The surface that this nanobody covered on RsfS, a bacterial ribosomal silencing factor, had a floor of nonpolar side chains rising from β-strands. A helical segment near the C-terminus added aromatic and aliphatic residues, and loops bearing serine and aspartate formed a polar rim. All structures and outcomes described here were predicted by computer, and none was checked by experiment.

Target sequence: MSEMAISMKEKVELIKKVMEDKKAKNIIDINVGLKSSIADYFVICTGNTNKTIQAIADELTEKMELENLKILSISGYRDANWILIDFGDIIVHVFDEDTRDFYRIEELWS

Starting nanobody: EVQLVESGGGLVQPGGSLRLSCAASGVTFRTLIMGWFRQAPGKGREFVATHISRRGRGRTNYADSVKGRFTISRDNAGNSVYLQMNSLRAEDTAVYYCLFLITDSVTGDSPGYYWGQGTQVTVSS

Computed backbone of the complex, before any changes:
Amino acid sequence: MSEMAISMKEKVELIKKVMEDKKAKNIIDINVGLKSSIADYFVICTGNTNKTIQAIADELTEKMELENLKILSISGYRDANWILIDFGDIIVHVFDEDTRDFYRIEELWS
Amino acid sequence: EVQLVESGGGLVQPGGSLRLSCAASGVTFRTLIMGWFRQAPGKGREFVATHISRRGRGRTNYADSVKGRFTISRDNAGNSVYLQMNSLRAEDTAVYYCLFLITDSVTGDSPGYYWGQGTQVTVSS
Repeated sequence: MSEMAISMKEKVELIKKVMEDKKAKNIIDINVGLKSSIADYFVICTGNTNKTIQAIADELTEKMELENLKILSISGYRDANWILIDFGDIIVHVFDEDTRDFYRIEELWS
Repeated sequence: EVQLVESGGGLVQPGGSLRLSCAASGVTFRTLIMGWFRQAPGKGREFVATHISRRGRGRTNYADSVKGRFTISRDNAGNSVYLQMNSLRAEDTAVYYCLFLITDSVTGDSPGYYWGQGTQVTVSS
């Protein structure tokens, strides 16, 4: 089994692919290290229900572990109105619609 | 629950310096991101600087308009963030807000963004 790591940009695209496959909506990525030589990314999506949001997080955990992108922390899984997955250089946000509209974090960082 | 309080604002002449502080209170928490934003009258809130925590050393990012003049830093405990502002200009006049993204707390496991109340910085002759 190859342990060769894929690039950061490839990891972001894989995350977005998993989100698409799990029927997430409004999938975006944001380079929060803009104007920096070191890129850090947010990847943000919306799930329709708490169960869908949990399913997205579960699939991301499984698929990204296979690519050696291990979870440093996961927050909000139980309530699932906002699950935050810290993959290190990539931070994933899986929101319900109301919570995403309330925080509007993509507007702060875009 | 978590409350952020900014301090260190004031009136300063162009070319002067100020050091802003933002202290978090509440229970033990893990802060993933600390940042500074500012809002001038009649304008939207704009990004100034961030510190993103990593094992060992964090990463900092700055808006182009402040790069080289402003420095973000934090204390070792991670409960306070600072903004050293040098070579201040009239266009730096704004209310400055700190922002924490907190991923763990003793009272809950949900993530949260927390904003401070703001501190006024006025750069005027």

Residues are numbered sequentially along each chain, not by an antibody scheme, and belong to the binder unless assigned to the target. Initially, L101, P111 and Y113 of CDR3 gathered around target W82, I33 of CDR1 lay against target F42 and W109, and CDR2 reached the rim. Each mutant was built from and compared with the template, meaning the best design up to that point.

## Mutant 1

Computationally, the binder carrying L32→W and D109→Y bound less well than the template. L32 had rested against target I91, and D109 had made a main-chain hydrogen bond with target G76. The mutant could not be placed reliably, so its contacts offered no explanation, although tryptophan may have been too bulky for the leucine's space.

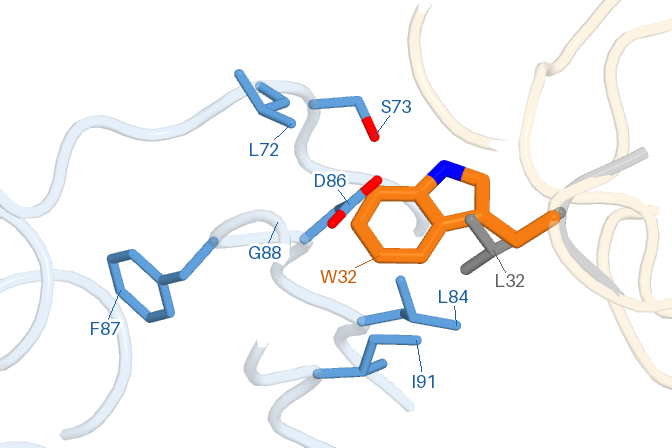
L32→W near target L84, D86 and I91, with the mutant laid onto the template's pose, the old side chain in gray, the new one in orange and target residues in blue. In every panel, a dashed line is a polar contact in that particular model; only those that persist from model to model count as bonds in the text.

## Mutant 2

The variant with I52→S and L99→T was predicted to bind more strongly, and it became the template. I52 had pressed a hydrocarbon side chain against target D40, whereas serine formed a hydrogen bond with it, plausibly a better match for a carboxylate. T99 settled against target W109, which leucine had only grazed, and R30 gained a salt bridge to target D86. Either mutation could have supplied the improvement.

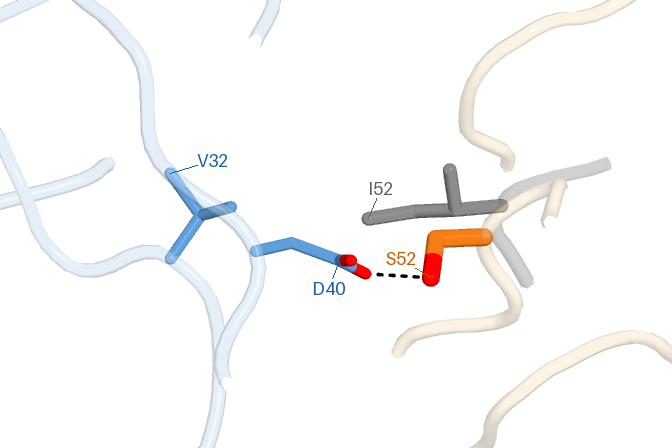
I52→S beside target V32 and D40.

## Mutant 3

With R30→Y and G112→S introduced, the computed affinity fell sharply. Tyrosine kept neither the arginine's salt bridge to target D86 nor its hydrogen bond to target S73, and S112 merely brushed target W82 and Y103. The binder also shifted, breaking the bond from S52 to target D40. The lost charge pair and the replacement of a flexible glycine were both possible causes.

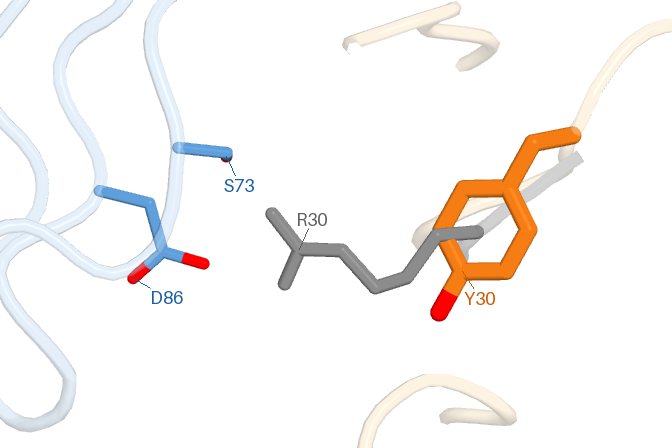
R30→Y with target S73 and D86.

## Mutant 4

In the model, the binder carrying P111→A and Y113→L compared very unfavorably with the template. P111 had lain against target S75, W82 and L84. Y113 had nestled among target W82, Y103, I105 and W109, forming a hydrogen bond with the last. No dependable binding arrangement emerged, perhaps because the smaller side chains could not fill this largely nonpolar patch.

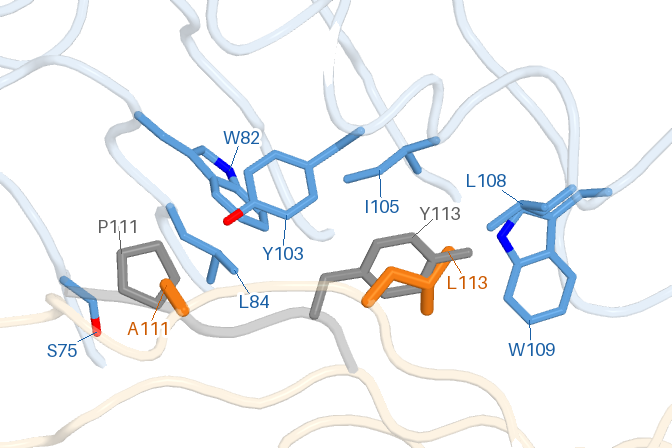
P111→A and Y113→L among target W82, L84, Y103 and W109.

## Mutant 5

The variant with L101→H and P111→V was expected to bind far less strongly, and its position on the target was uncertain. L101 had touched target F42, W82, L84 and H93, sharing part of the floor with P111. Histidine would bring polar atoms into this patch, and valine would lack the ring with which proline restrains a loop. Either could have disturbed the fit.

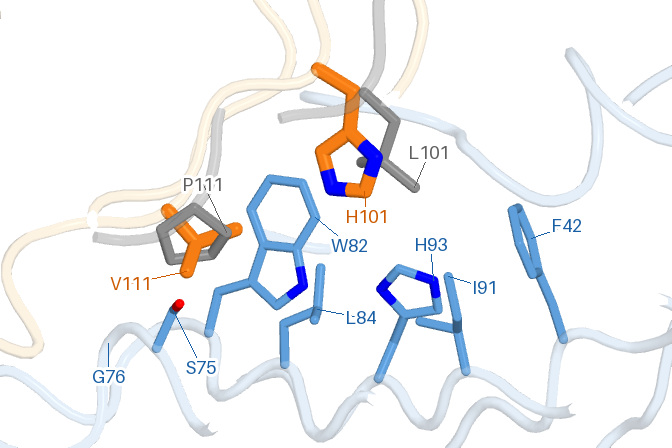
L101→H and P111→V near target F42, W82, L84 and H93.

## Mutant 6

With I33→V and S52→I introduced, the predicted affinity fell. The shorter valine still reached target F42 and W109 but lost target I91. Isoleucine at position 52 leaned on target V32 and D40 without the serine's hydrogen bond. Together with mutant 2, this suggested a preference for serine there, although neither comparison isolated it.

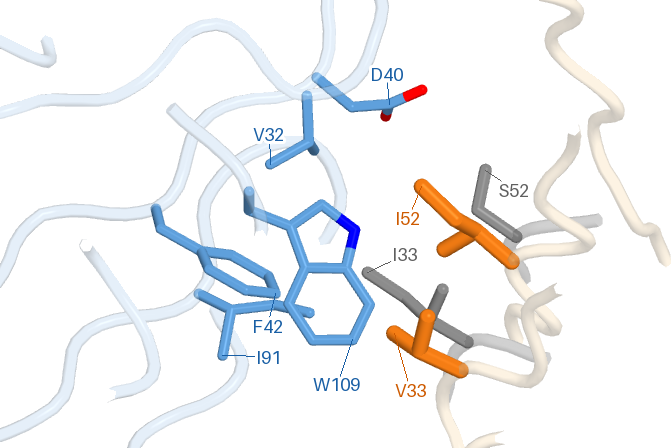
I33→V and S52→I with target V32, D40, F42, I91 and W109.

## Mutant 7

Computationally, the binder carrying L32→F and Y113→R bound much worse than the template, and no trustworthy complex was obtained. L32 had fitted against target L84 and I91, where a phenyl ring may have been too large. Arginine would have put a flexible, charged chain where the tyrosine ring had met target W82, Y103, I105 and W109.

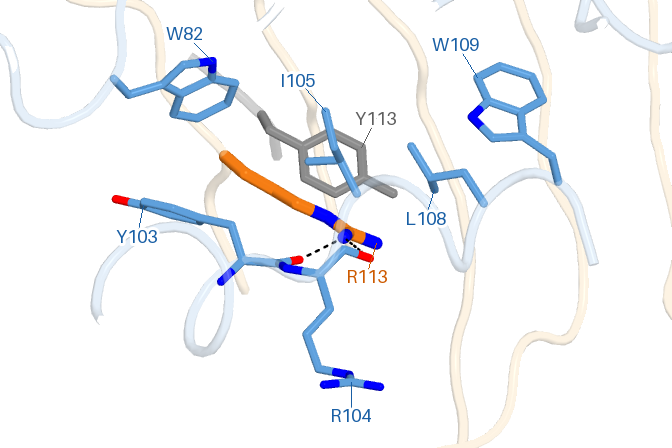
Y113→R among target W82, Y103, I105 and W109.

## Mutant 8

The variant with S110→N and G112→D was predicted to bind far more weakly. Both original residues had scarcely reached the target, whereas N110 formed a hydrogen bond with target D79 and D112 with target Y103. Meanwhile, S52 and R59 lost their polar links to target D40. New bonds in one loop thus came with losses in another, and removing the glycine may also have strained CDR3.

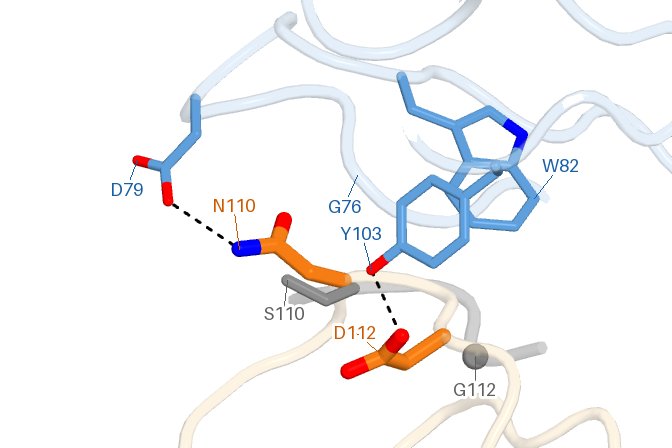
S110→N and G112→D near target G76, D79, W82 and Y103.

## Mutant 9

With T50→V and P111→G introduced, the modelled affinity dropped steeply, and the binder had no reliable placement. T50 had contacted target W109, and valine offered a similar shape without the hydroxyl. Glycine removed the proline ring that had met target S75, W82 and L84, probably loosening the loop as well.

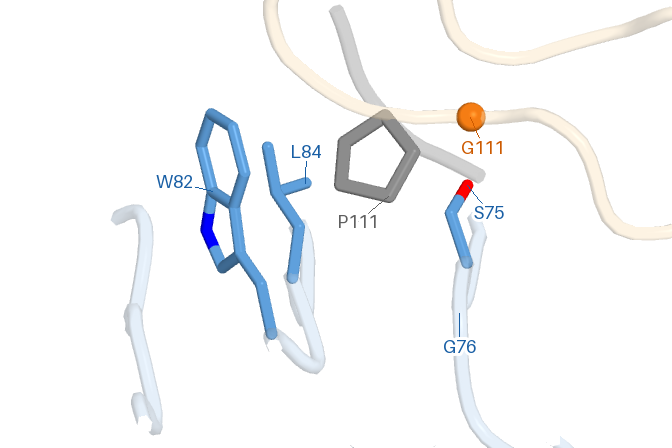
P111→G beside target S75, G76, W82 and L84.

## Mutant 10

The binder carrying L101→D and Y113→W compared very poorly with the template in the prediction, and its orientation was unresolved. Aspartate in the leucine's place would have buried a charge against target W82 and L84, which is usually costly. Tryptophan kept position 113 aromatic, but may not have fitted the space between target W82, Y103 and W109.

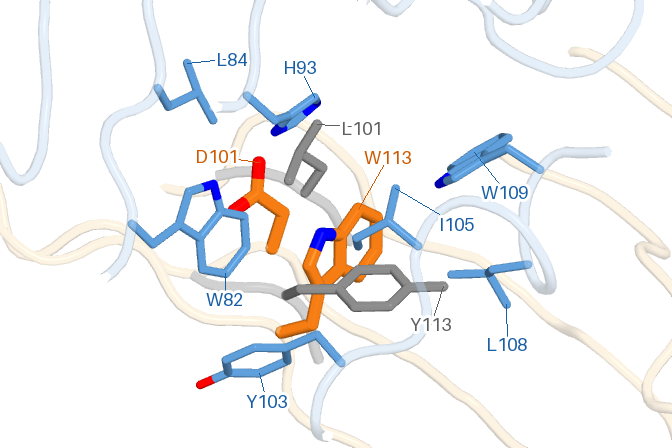
L101→D and Y113→W among target W82, L84, H93, Y103 and W109.

## Mutant 11

The I33→E variant was predicted to bind more strongly, and it became the template. Isoleucine had touched target F42, I91 and W109. Glutamate kept the contact with target W109 but engaged the rim, forming hydrogen bonds with target S36 and the backbone of target S37 and I38. The binder shifted, bringing F47 against target K35 and giving T50 hydrogen bonds to target K35 and S37, while R30 let go of target S73 and D86.

Because this mutation came alone, the gain belonged to it. A likely reason was that a loop presenting hydroxyl and amide groups can satisfy a carboxylate, repaying the loss of nonpolar contact.

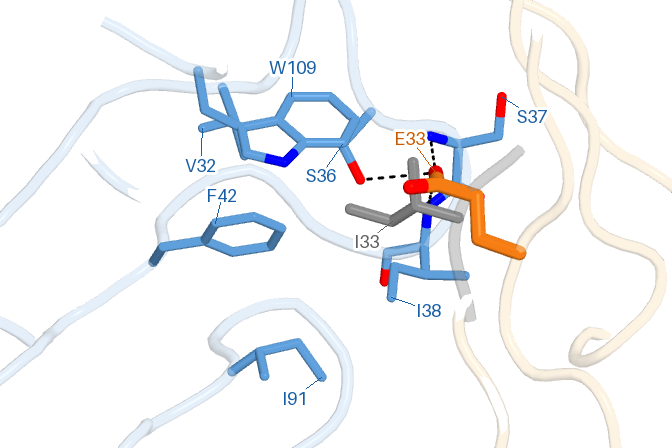
I33→E with target S36, S37, I38, F42, I91 and W109.

## Mutant 12

With S110→T introduced, the computed affinity held about steady. Serine had skimmed target G76 and D79, and threonine skimmed only the latter. Elsewhere, P111 gained a contact with target G76 and R59 lost its salt bridge to target D40. An extra methyl group seemed to matter little at this edge of the interface, and the template was retained.

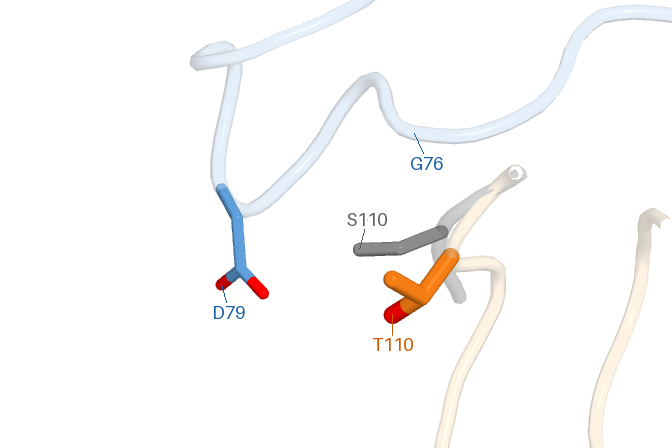
S110→T near target G76 and D79.

## Mutant 13

Computationally, the binder carrying E33→W and T50→V bound far less well than the template. Both new side chains lay against target W109, but the hydrogen bonds that E33 and T50 had made along target residues K35 to I38 disappeared. F47, R54 and R59 also lost contacts with that loop. Nonpolar bulk was apparently a poor substitute for this polar network.

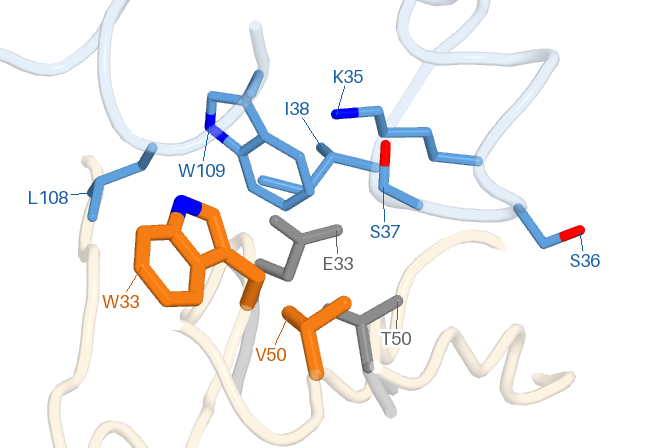
E33→W and T50→V beside target K35, S36, S37, I38 and W109.

## Mutant 14

The variant with R54→K and T99→L was expected to bind more tightly, and both mutations passed into the template. Lysine preserved the arginine's salt bridge to target D86 and its hydrogen bonds to the backbone of target I38 and G88, while adding close contact with that aspartate. T99 had by then lost steady contact, and the restored leucine only brushed target L108 and W109. H51 and R57 gained bonds to target S37 and A39, respectively, but the credit could not be divided between the mutations.

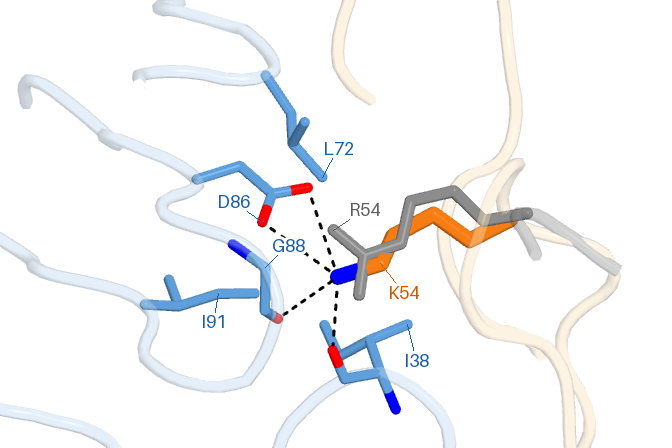
R54→K with target I38, D86 and G88.

## Mutant 15

With T50→V and R59→L introduced, the predicted affinity declined. Valine touched target S36, S37 and W109 but gave up the threonine's hydrogen bond to the backbone of target K35. Leucine hardly reached target S37, and it lost the arginine's salt bridge to target D40 and its bond to the backbone of target G33. Both mutations stripped away polar groups facing the rim, which probably accounted for the decline.

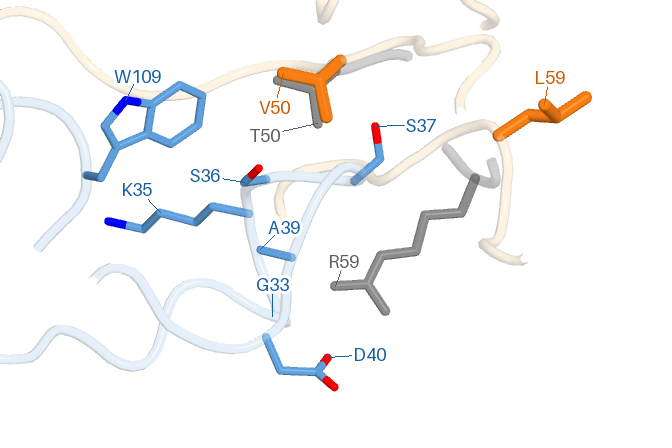
T50→V and R59→L near target G33, K35, S37, D40 and W109.

## Mutant 16

In the model, the binder carrying S52→M and G112→N bound much less favorably than the template. Methionine kept the serine's contacts with target S37 and added one with target I38, while asparagine formed a hydrogen bond with target Y103, which glycine had only approached. These local contacts did not explain the result. The cost may have come from R57 parting with target A39 and D40, or from lost backbone freedom at position 112.

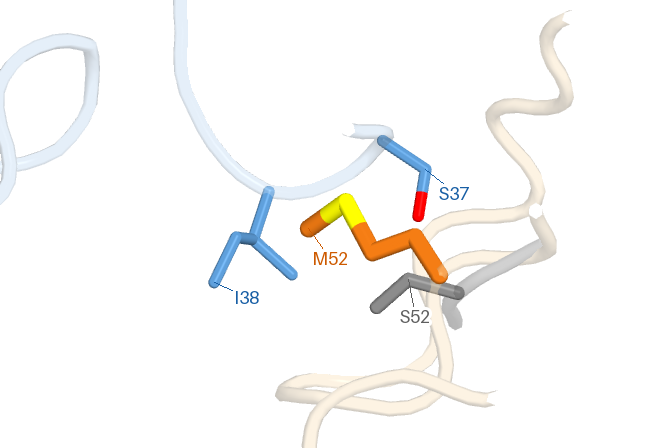
S52→M beside target S37 and I38.

## Mutant 17

The variant with R55→G and G108→D was predicted to bind more strongly, and it became the template. R55 and G108 had only grazed target L72 and R78, respectively. G55 made no steady contact, and D108 lay near target D79, a like charge that would ordinarily repel it. The mutated residues' contacts therefore gave no reason for the gain. The effect may have been indirect, since the backbones of N61 and T103 gained hydrogen bonds to target S37 and S75, respectively, although other bonds were lost.

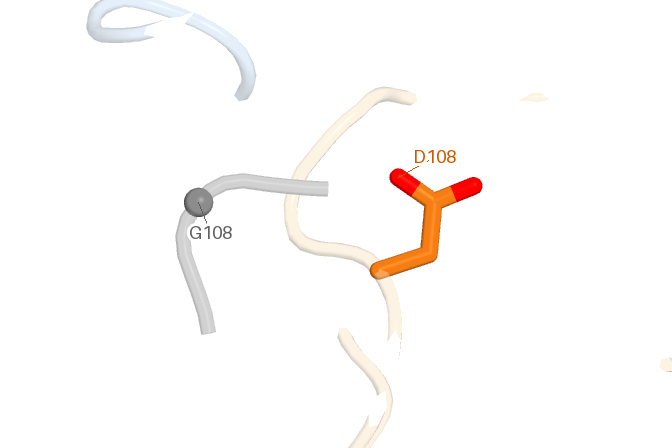
G108→D, with the previous binder laid onto the new pose and no target residue close enough to be drawn.

## The resulting design

Mutant 17 was the best design overall, with a confidently modelled interface and far better predicted binding than the starting nanobody. It carried I33→E, I52→S, R54→K, R55→G and G108→D, position 99 having returned to leucine.

Final nanobody: EVQLVESGGGLVQPGGSLRLSCAASGVTFRTLEMGWFRQAPGKGREFVATHSSKGGRGRTNYADSVKGRFTISRDNAGNSVYLQMNSLRAEDTAVYYCLFLITDSVTDDSPGYYWGQGTQVTVSS

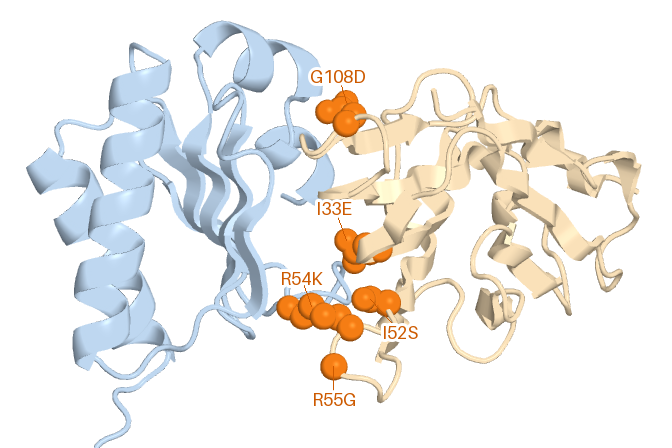
The whole final complex, with the target in pale blue, the binder in pale orange and side chains that differ from the start as orange spheres.

On the nonpolar floor and helical segment, the predictions favored closely fitting hydrophobic side chains: L101 and P111 against target W82 and L84, and Y113 among target W82, Y103, I105 and W109. L32 also lay against target L84, while F37 and W115, which were never varied, covered target L108. Every mutant that altered position 32, 101, 111 or 113 lacked a reliable placement, and every one that replaced G112 fared far worse. These mutations all came in pairs, so the individual requirements remained inferences.

At the rim, the predictions favored polar partners. The clearest evidence was for glutamate at position 33, facing target S36 and S37. Paired mutations also pointed to small hydroxyl-bearing residues at positions 50 and 52, and the best design kept positive charges at 54 and 59 opposite target D86 and D40. The changes to avoid, as far as the predictions showed, were large aromatics at position 32, polar or reshaped side chains in the CDR3 cluster, loss of the glycine at 112, and nonpolar replacements for the residues that bonded to the rim.